Binder substitutions against a Bacillales FMN-dependent NADPH-azoreductase

The surface this binder covers on the Bacillales FMN-dependent NADPH-azoreductase takes in one face of the C-terminal helix, a neighboring strand, nearby loops and part of another helix. It mixes nonpolar patches with polar and charged side chains. All structures and binding outcomes here are computed predictions, not measurements.

Target sequence: MTIKVKAVIGSTSSTSYNLKVVEFMRQRYADRLEIMPVFINALEPYSTDAENNPSEDVLDFKKEVADSDAVLFAVPEYNFSIPGQLKNAIDWMSRVDLVLNNKPTFIIGASMGALGSVRAQQHLREILSNPNLAPAILPQNEVYIGSVHEKLDEAGNITDEATVAFLDLVVDNFIKFYEKEKAAAAAN

Starting binder, a 65-residue helical minibinder: MSEAIRQLLRRLLQRGDYPGVYLIIRAIRSADDDGDDDDEIREILADFGETIDDVEQRYRQYLQQ

Predicted complex (target, then binder):
Amino acid sequence: MTIKVKAVIGSTSSTSYNLKVVEFMRQRYADRLEIMPVFINALEPYSTDAENNPSEDVLDFKKEVADSDAVLFAVPEYNFSIPGQLKNAIDWMSRVDLVLNNKPTFIIGASMGALGSVRAQQHLREILSNPNLAPAILPQNEVYIGSVHEKLDEAGNITDEATVAFLDLVVDNFIKFYEKEKAAAAAN
Amino acid sequence: MSEAIRQLLRRLLQRGDYPGVYLIIRAIRSADDDGDDDDEIREILADFGETIDDVEQRYRQYLQQ
């Protein structure tokens, strides 16, 4: 049985490098993970006025996350942080139905810059530590794909062997982490 | 630790990718229930004149640029 992973794509651009990395991972790890991209483009701005009357787009997004076994955040960096639209999606998940709470989760990110969205990912980890979110995040397996435009070919393959080998290690570690989280939940 | 992971660590060291070296060490240690990998990591680093603390310091400096 494969682990159903919903990959929240933090970029809304049609040419997203983070989406391309997720699609590479979907193909490469298909025997162990069922990775499905989830997009945030249609979500209206969060407001406390609207939290009890969300649109169908928000309800559908939250249902996709709720129905997953695990979540992957694929995170670009805009202005030293996560994109505003990703923060908006997180705000919707922090209210009413807390779909991320205790959800097994891991984080990757890619950028054209050298640091591979490291600042955005650090901010995201702090944001997700809020009790209204608090997914079970895979610790110490931090994926920063810098200069990503130089590491993808036209077929969507990651051409940097070290990047691929590190992704393989992190996915192996996530699967072990997921199984530990699943076993712990069953034992109580 | 698997031979593939040993070769990855050596490859990153050979090309001077110390941020990558630090990140892979953290990933290895996070999955090392018995602590057996630490000696192996230290041996590989020593072949390149490095310690875990050296690599961590290089990574912290890299983030500050």

Each mutant is made from the working design, meaning the best so far, and compared with it. A substitution is carried forward only where stated.

A27S changes binder Ala27, in helix 2, which rests against target Phe166 and Leu169 and hydrogen bonds through its backbone to Asn173. With serine there, predicted binding is greatly diminished. No reliable binding arrangement emerges, perhaps because even a hydroxyl adds unwelcome bulk and polarity to a snug nonpolar contact.

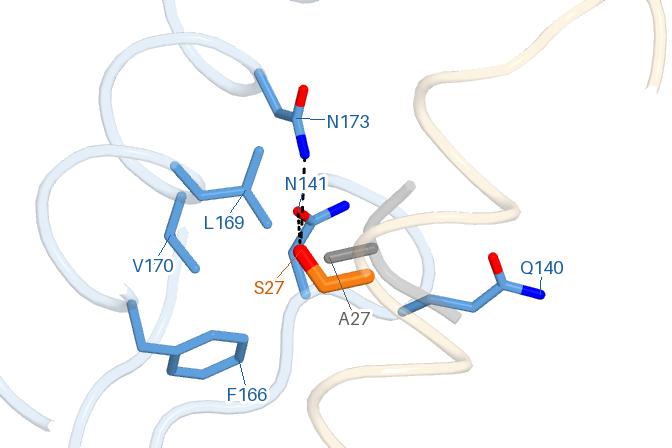
A27S, with the old side chain gray, the new one orange, and target residues, including Phe166, Leu169 and Asn173, blue. Dashes in these pictures mark polar contacts in a single prediction; a bond that most other predictions lack is treated as absent in the text.

A31H replaces binder Ala31, a turn further along, which only grazes target Asn173. It is predicted to be unfavorable for binding. The histidine merely brushes target Asn173 and Lys176, so it probably gains too little contact to pay for accommodating a polar ring.

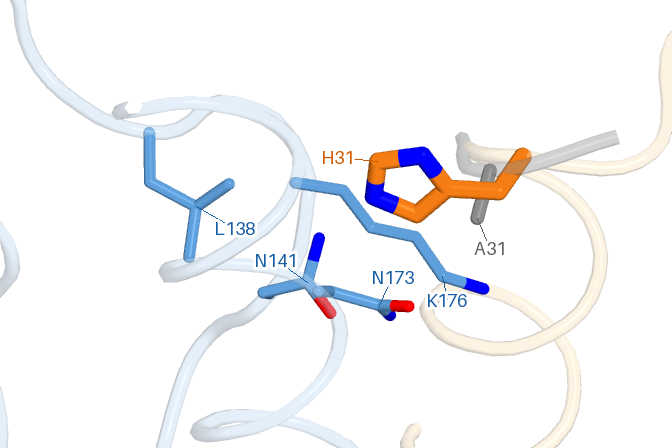
A31H beside target Asn173 and Lys176.

Y59L alters binder Tyr59, in helix 4, which lightly touches target Val118, Glu142 and Tyr144. Between mutant and working design, the better predicted binder is the working design, by far. The mutant cannot be placed with confidence. Such light contacts do not explain this, though the tyrosine may support the binder's own fold.

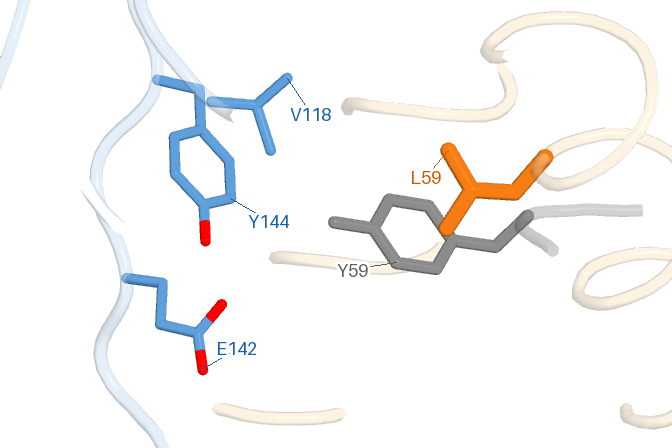
Y59L with target Val118, Glu142 and Tyr144.

A27P returns to the binder alanine lying against target Phe166 and Leu169. This mutant is predicted to lower affinity sharply and yields no dependable complex. Proline lacks the amide hydrogen a helix needs, so it likely distorts helix 2 as well as crowding the contact.

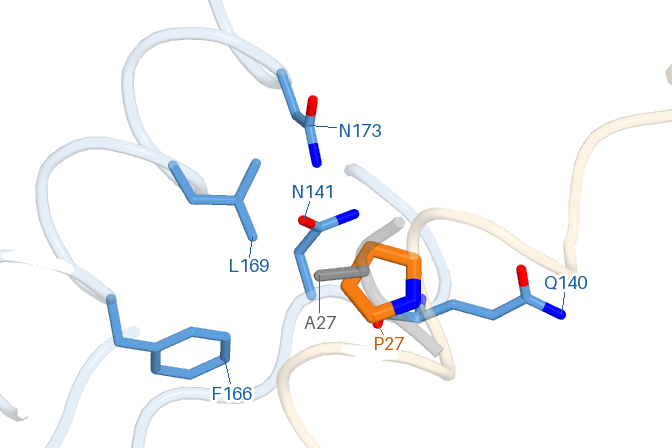
A27P laid onto the working design's pose, near target Phe166, Leu169 and Asn173.

L8H swaps binder Leu8, in helix 1, which covers target Ala162 and Ala165. In its presence, modelled binding appears much weaker, with no settled docking position. Those alanine methyl groups presumably suit a greasy partner and offer histidine's nitrogens nothing to bond with.

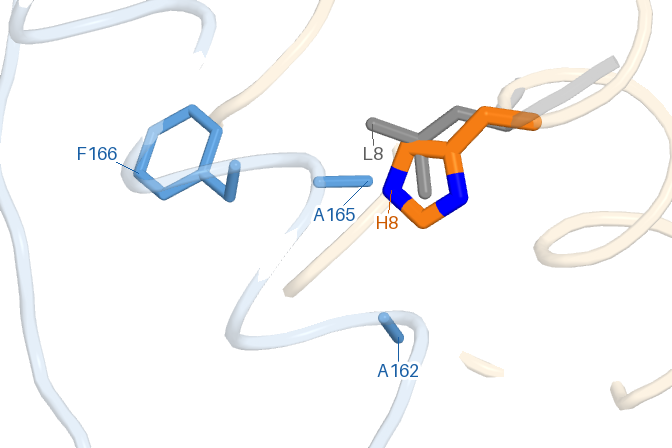
L8H facing target Ala162, Ala165 and Phe166.

L63H changes binder Leu63, in helix 4, which leans on target Val118. The substitution is computed to be strongly unfavorable. The binder's placement becomes uncertain, suggesting that a polar ring cannot stand in for leucine at this hydrophobic contact.

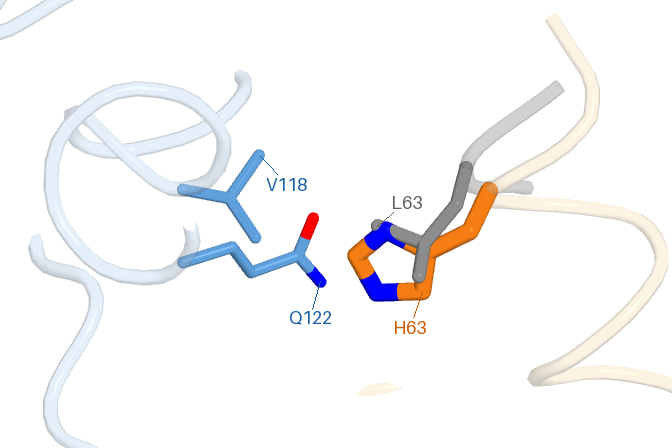
L63H near target Val118 and Gln122.

L12Y enlarges binder Leu12, in helix 1, which just reaches target Ala162. Neither mutant nor working design is clearly the better predicted binder, so leucine stays. Tyrosine sits more fully against Ala162, but binder Ile24 loses target Leu169 and binder Ala27 loses target Phe166. The gain and losses may cancel.

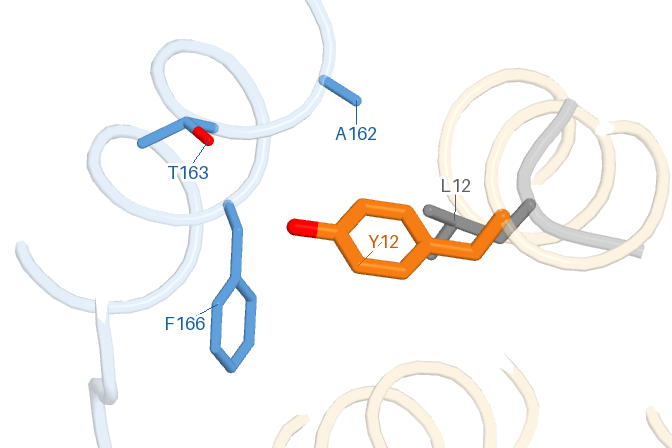
L12Y with target Ala162, Thr163 and Phe166.

A27V adds two methyl groups to binder Ala27, where it meets target Phe166 and Leu169. The prediction is a large loss of affinity, without a trustworthy bound structure. Since nonpolar valine fares as poorly as serine and proline, limited room is a likely explanation, although all three also favor helices less than alanine does.

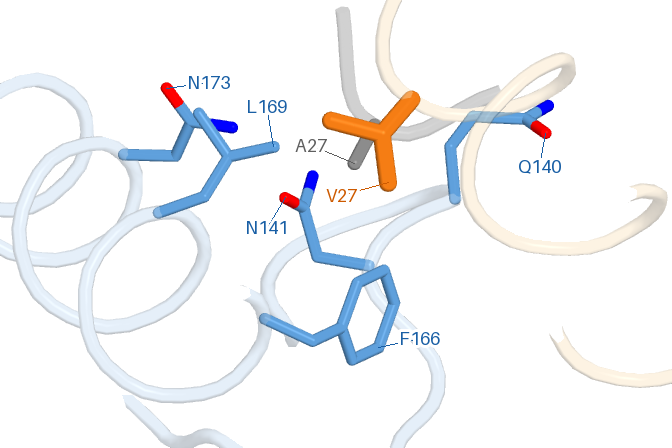
A27V opposite target Phe166, Leu169 and Asn173.

L23F replaces binder Leu23, in helix 2, which lies against target Tyr144. With phenylalanine present, predicted binding falls steeply and the complex is poorly defined. Aromatic rings can pair well, but this larger, flatter side chain probably does not fit the space leucine occupies.

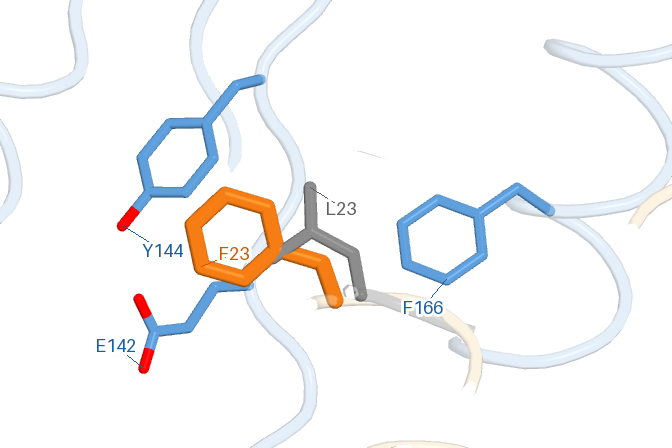
L23F among target Glu142, Tyr144 and Phe166.

I5F changes binder Ile5, the helix 1 partner of target Leu169. It is predicted to be highly unfavorable, and no convincing placement is found. Both side chains are hydrophobic, which points to size or shape as the problem.

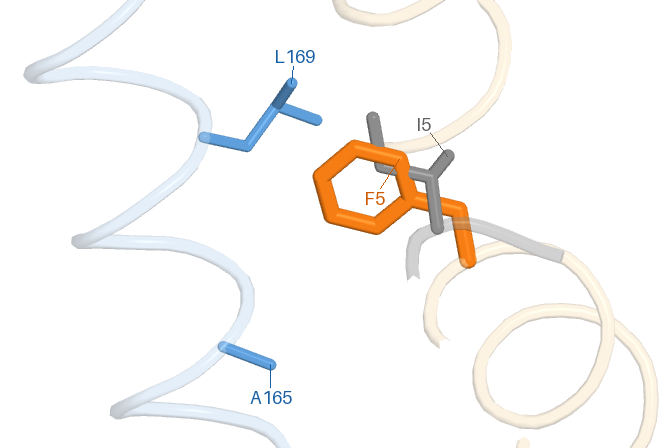
I5F beside target Ala165 and Leu169.

R15P replaces binder Arg15, in helix 1, which forms a salt bridge with target Asp160. Of the two designs, the working design is expected to bind far better. The mutant has no clear binding mode, plausibly because the charge pair is gone, and proline may also disturb the helix.

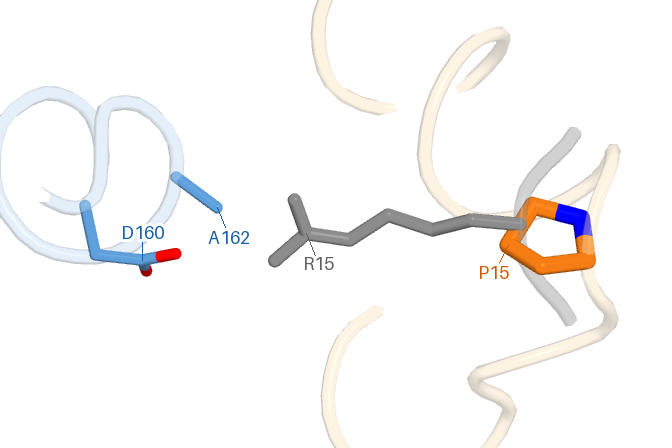
R15P near target Asp160 and Ala162.

S30W changes binder Ser30, in helix 2, which contacts target Gln140 and hydrogen bonds to Asn141. This mutant is predicted to enhance affinity greatly and becomes the working design. Tryptophan gives up that hydrogen bond but spreads across target Leu138, Pro139, Gln140, Asn173, Lys176 and Phe177, while binder Arg26 gains a backbone hydrogen bond to Gln140. The broad indole likely fills a space between the target's loop and C-terminal helix that serine leaves open.

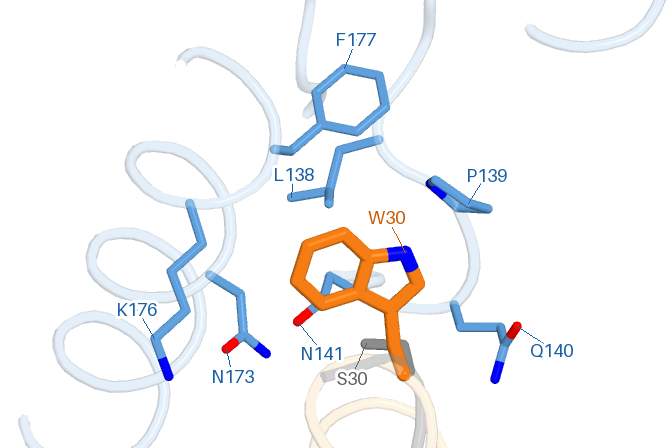
S30W with target Leu138, Pro139, Gln140, Asn173, Lys176 and Phe177.

L23A trims binder Leu23, which now meets both target Tyr144 and Phe166. In its presence, computed binding appears greatly diminished. Alanine keeps Phe166 but loses Tyr144, and a new backbone hydrogen bond from binder Gln65 to target Arg119 does not compensate. Together with L23F, this suggests a site sized for leucine.

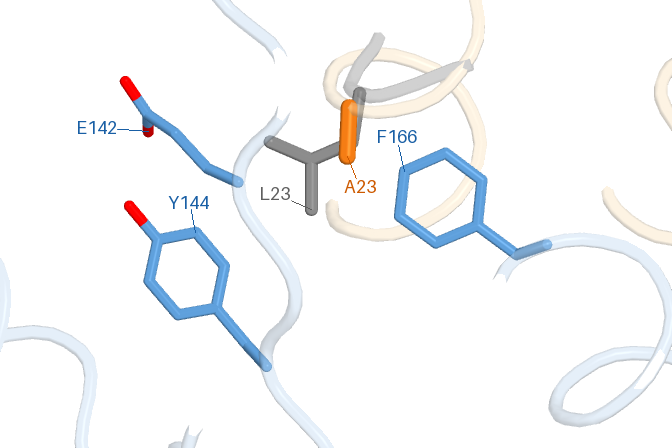
L23A alongside target Tyr144 and Phe166.

R15Y revisits the binder arginine paired with target Asp160. It is modelled as very unfavorable for binding. Tyrosine finds no lasting partner on the target, binder Leu8 loses target Phe166, and binder Arg26 loses its backbone hydrogen bond to target Gln140. Both replacements of Arg15 remove its charge, so the salt bridge probably helps position helix 1.

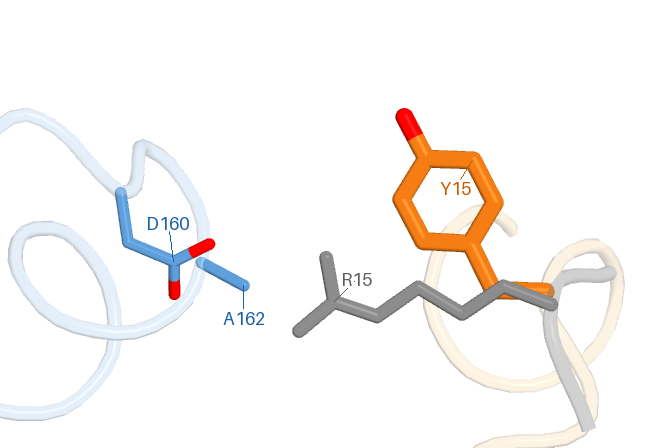
R15Y beside target Asp160 and Ala162.

W30L shrinks binder Trp30, which spans from target Leu138 and Pro139 to Lys176 and Phe177. The prediction prefers the working design by a wide margin, and the mutant's bound position is unresolved. Hydrophobicity alone seems insufficient, as leucine has neither tryptophan's reach nor serine's hydrogen bond.

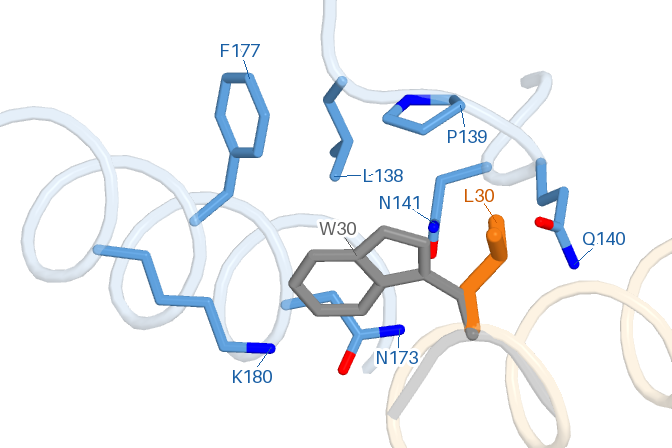
W30L laid onto the working design's pose, near target Leu138, Gln140, Asn173 and Phe177.

I24V removes one carbon from binder Ile24, in helix 2, which touches target Phe166 and Leu169. The mutant is predicted to raise affinity and becomes the working design. Valine retains only Phe166. Elsewhere, binder Leu12 settles against target Ala162, and binder Gln65 gains a backbone hydrogen bond to target Arg119. However, binder Asp33 loses its salt bridge to target Lys180, and binder Arg15 approaches the similarly charged target Lys151. A smaller side chain may let the binder reseat, but these mixed changes do not clearly explain the gain.

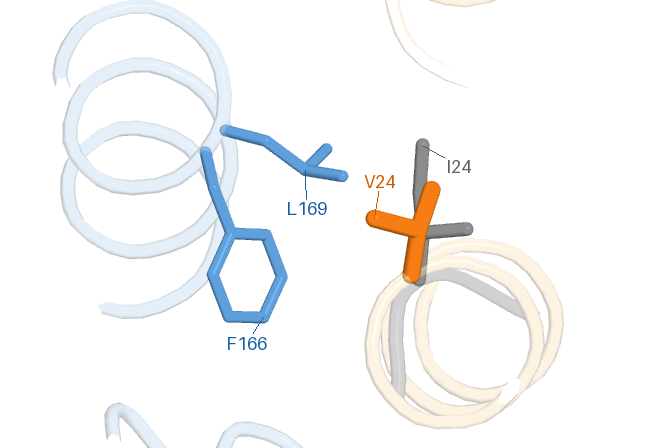
I24V with target Phe166 and Leu169.

The best design overall carries S30W and I24V. It has a confidently modelled interface and is predicted to bind far better than the starting binder.

Final sequence: MSEAIRQLLRRLLQRGDYPGVYLVIRAIRWADDDGDDDDEIREILADFGETIDDVEQRYRQYLQQ

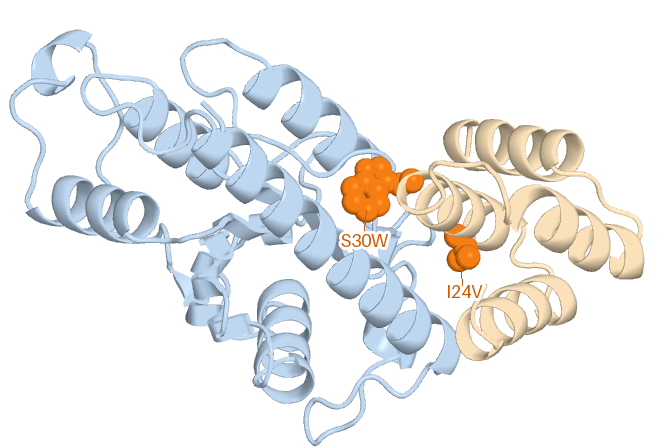
The whole final complex, with the target pale blue, the binder pale orange, and the substituted Trp30 and Val24 side chains as orange spheres.

For this target, the predictions favor a closely fitted nonpolar face over Ala162, Ala165, Phe166 and Leu169, supplied by binder Ile5, Leu8, a compact Val24 and a very small Ala27. They favor a large aromatic, tryptophan, at binder position 30, reaching target Leu138 and Phe177, and leucines at binder positions 23 and 63 against target Tyr144 and Val118, respectively. Binder Arg15 is best kept opposite target Asp160, and binder Tyr59 is preferred to leucine despite its light contacts, while position 12 accepts leucine or tyrosine. On the binder, the predictions argue against histidine at 8, 31 or 63, phenylalanine at 5 or 23, shrinking Leu23 or Trp30, removing the charge at 15, and enlarging Ala27.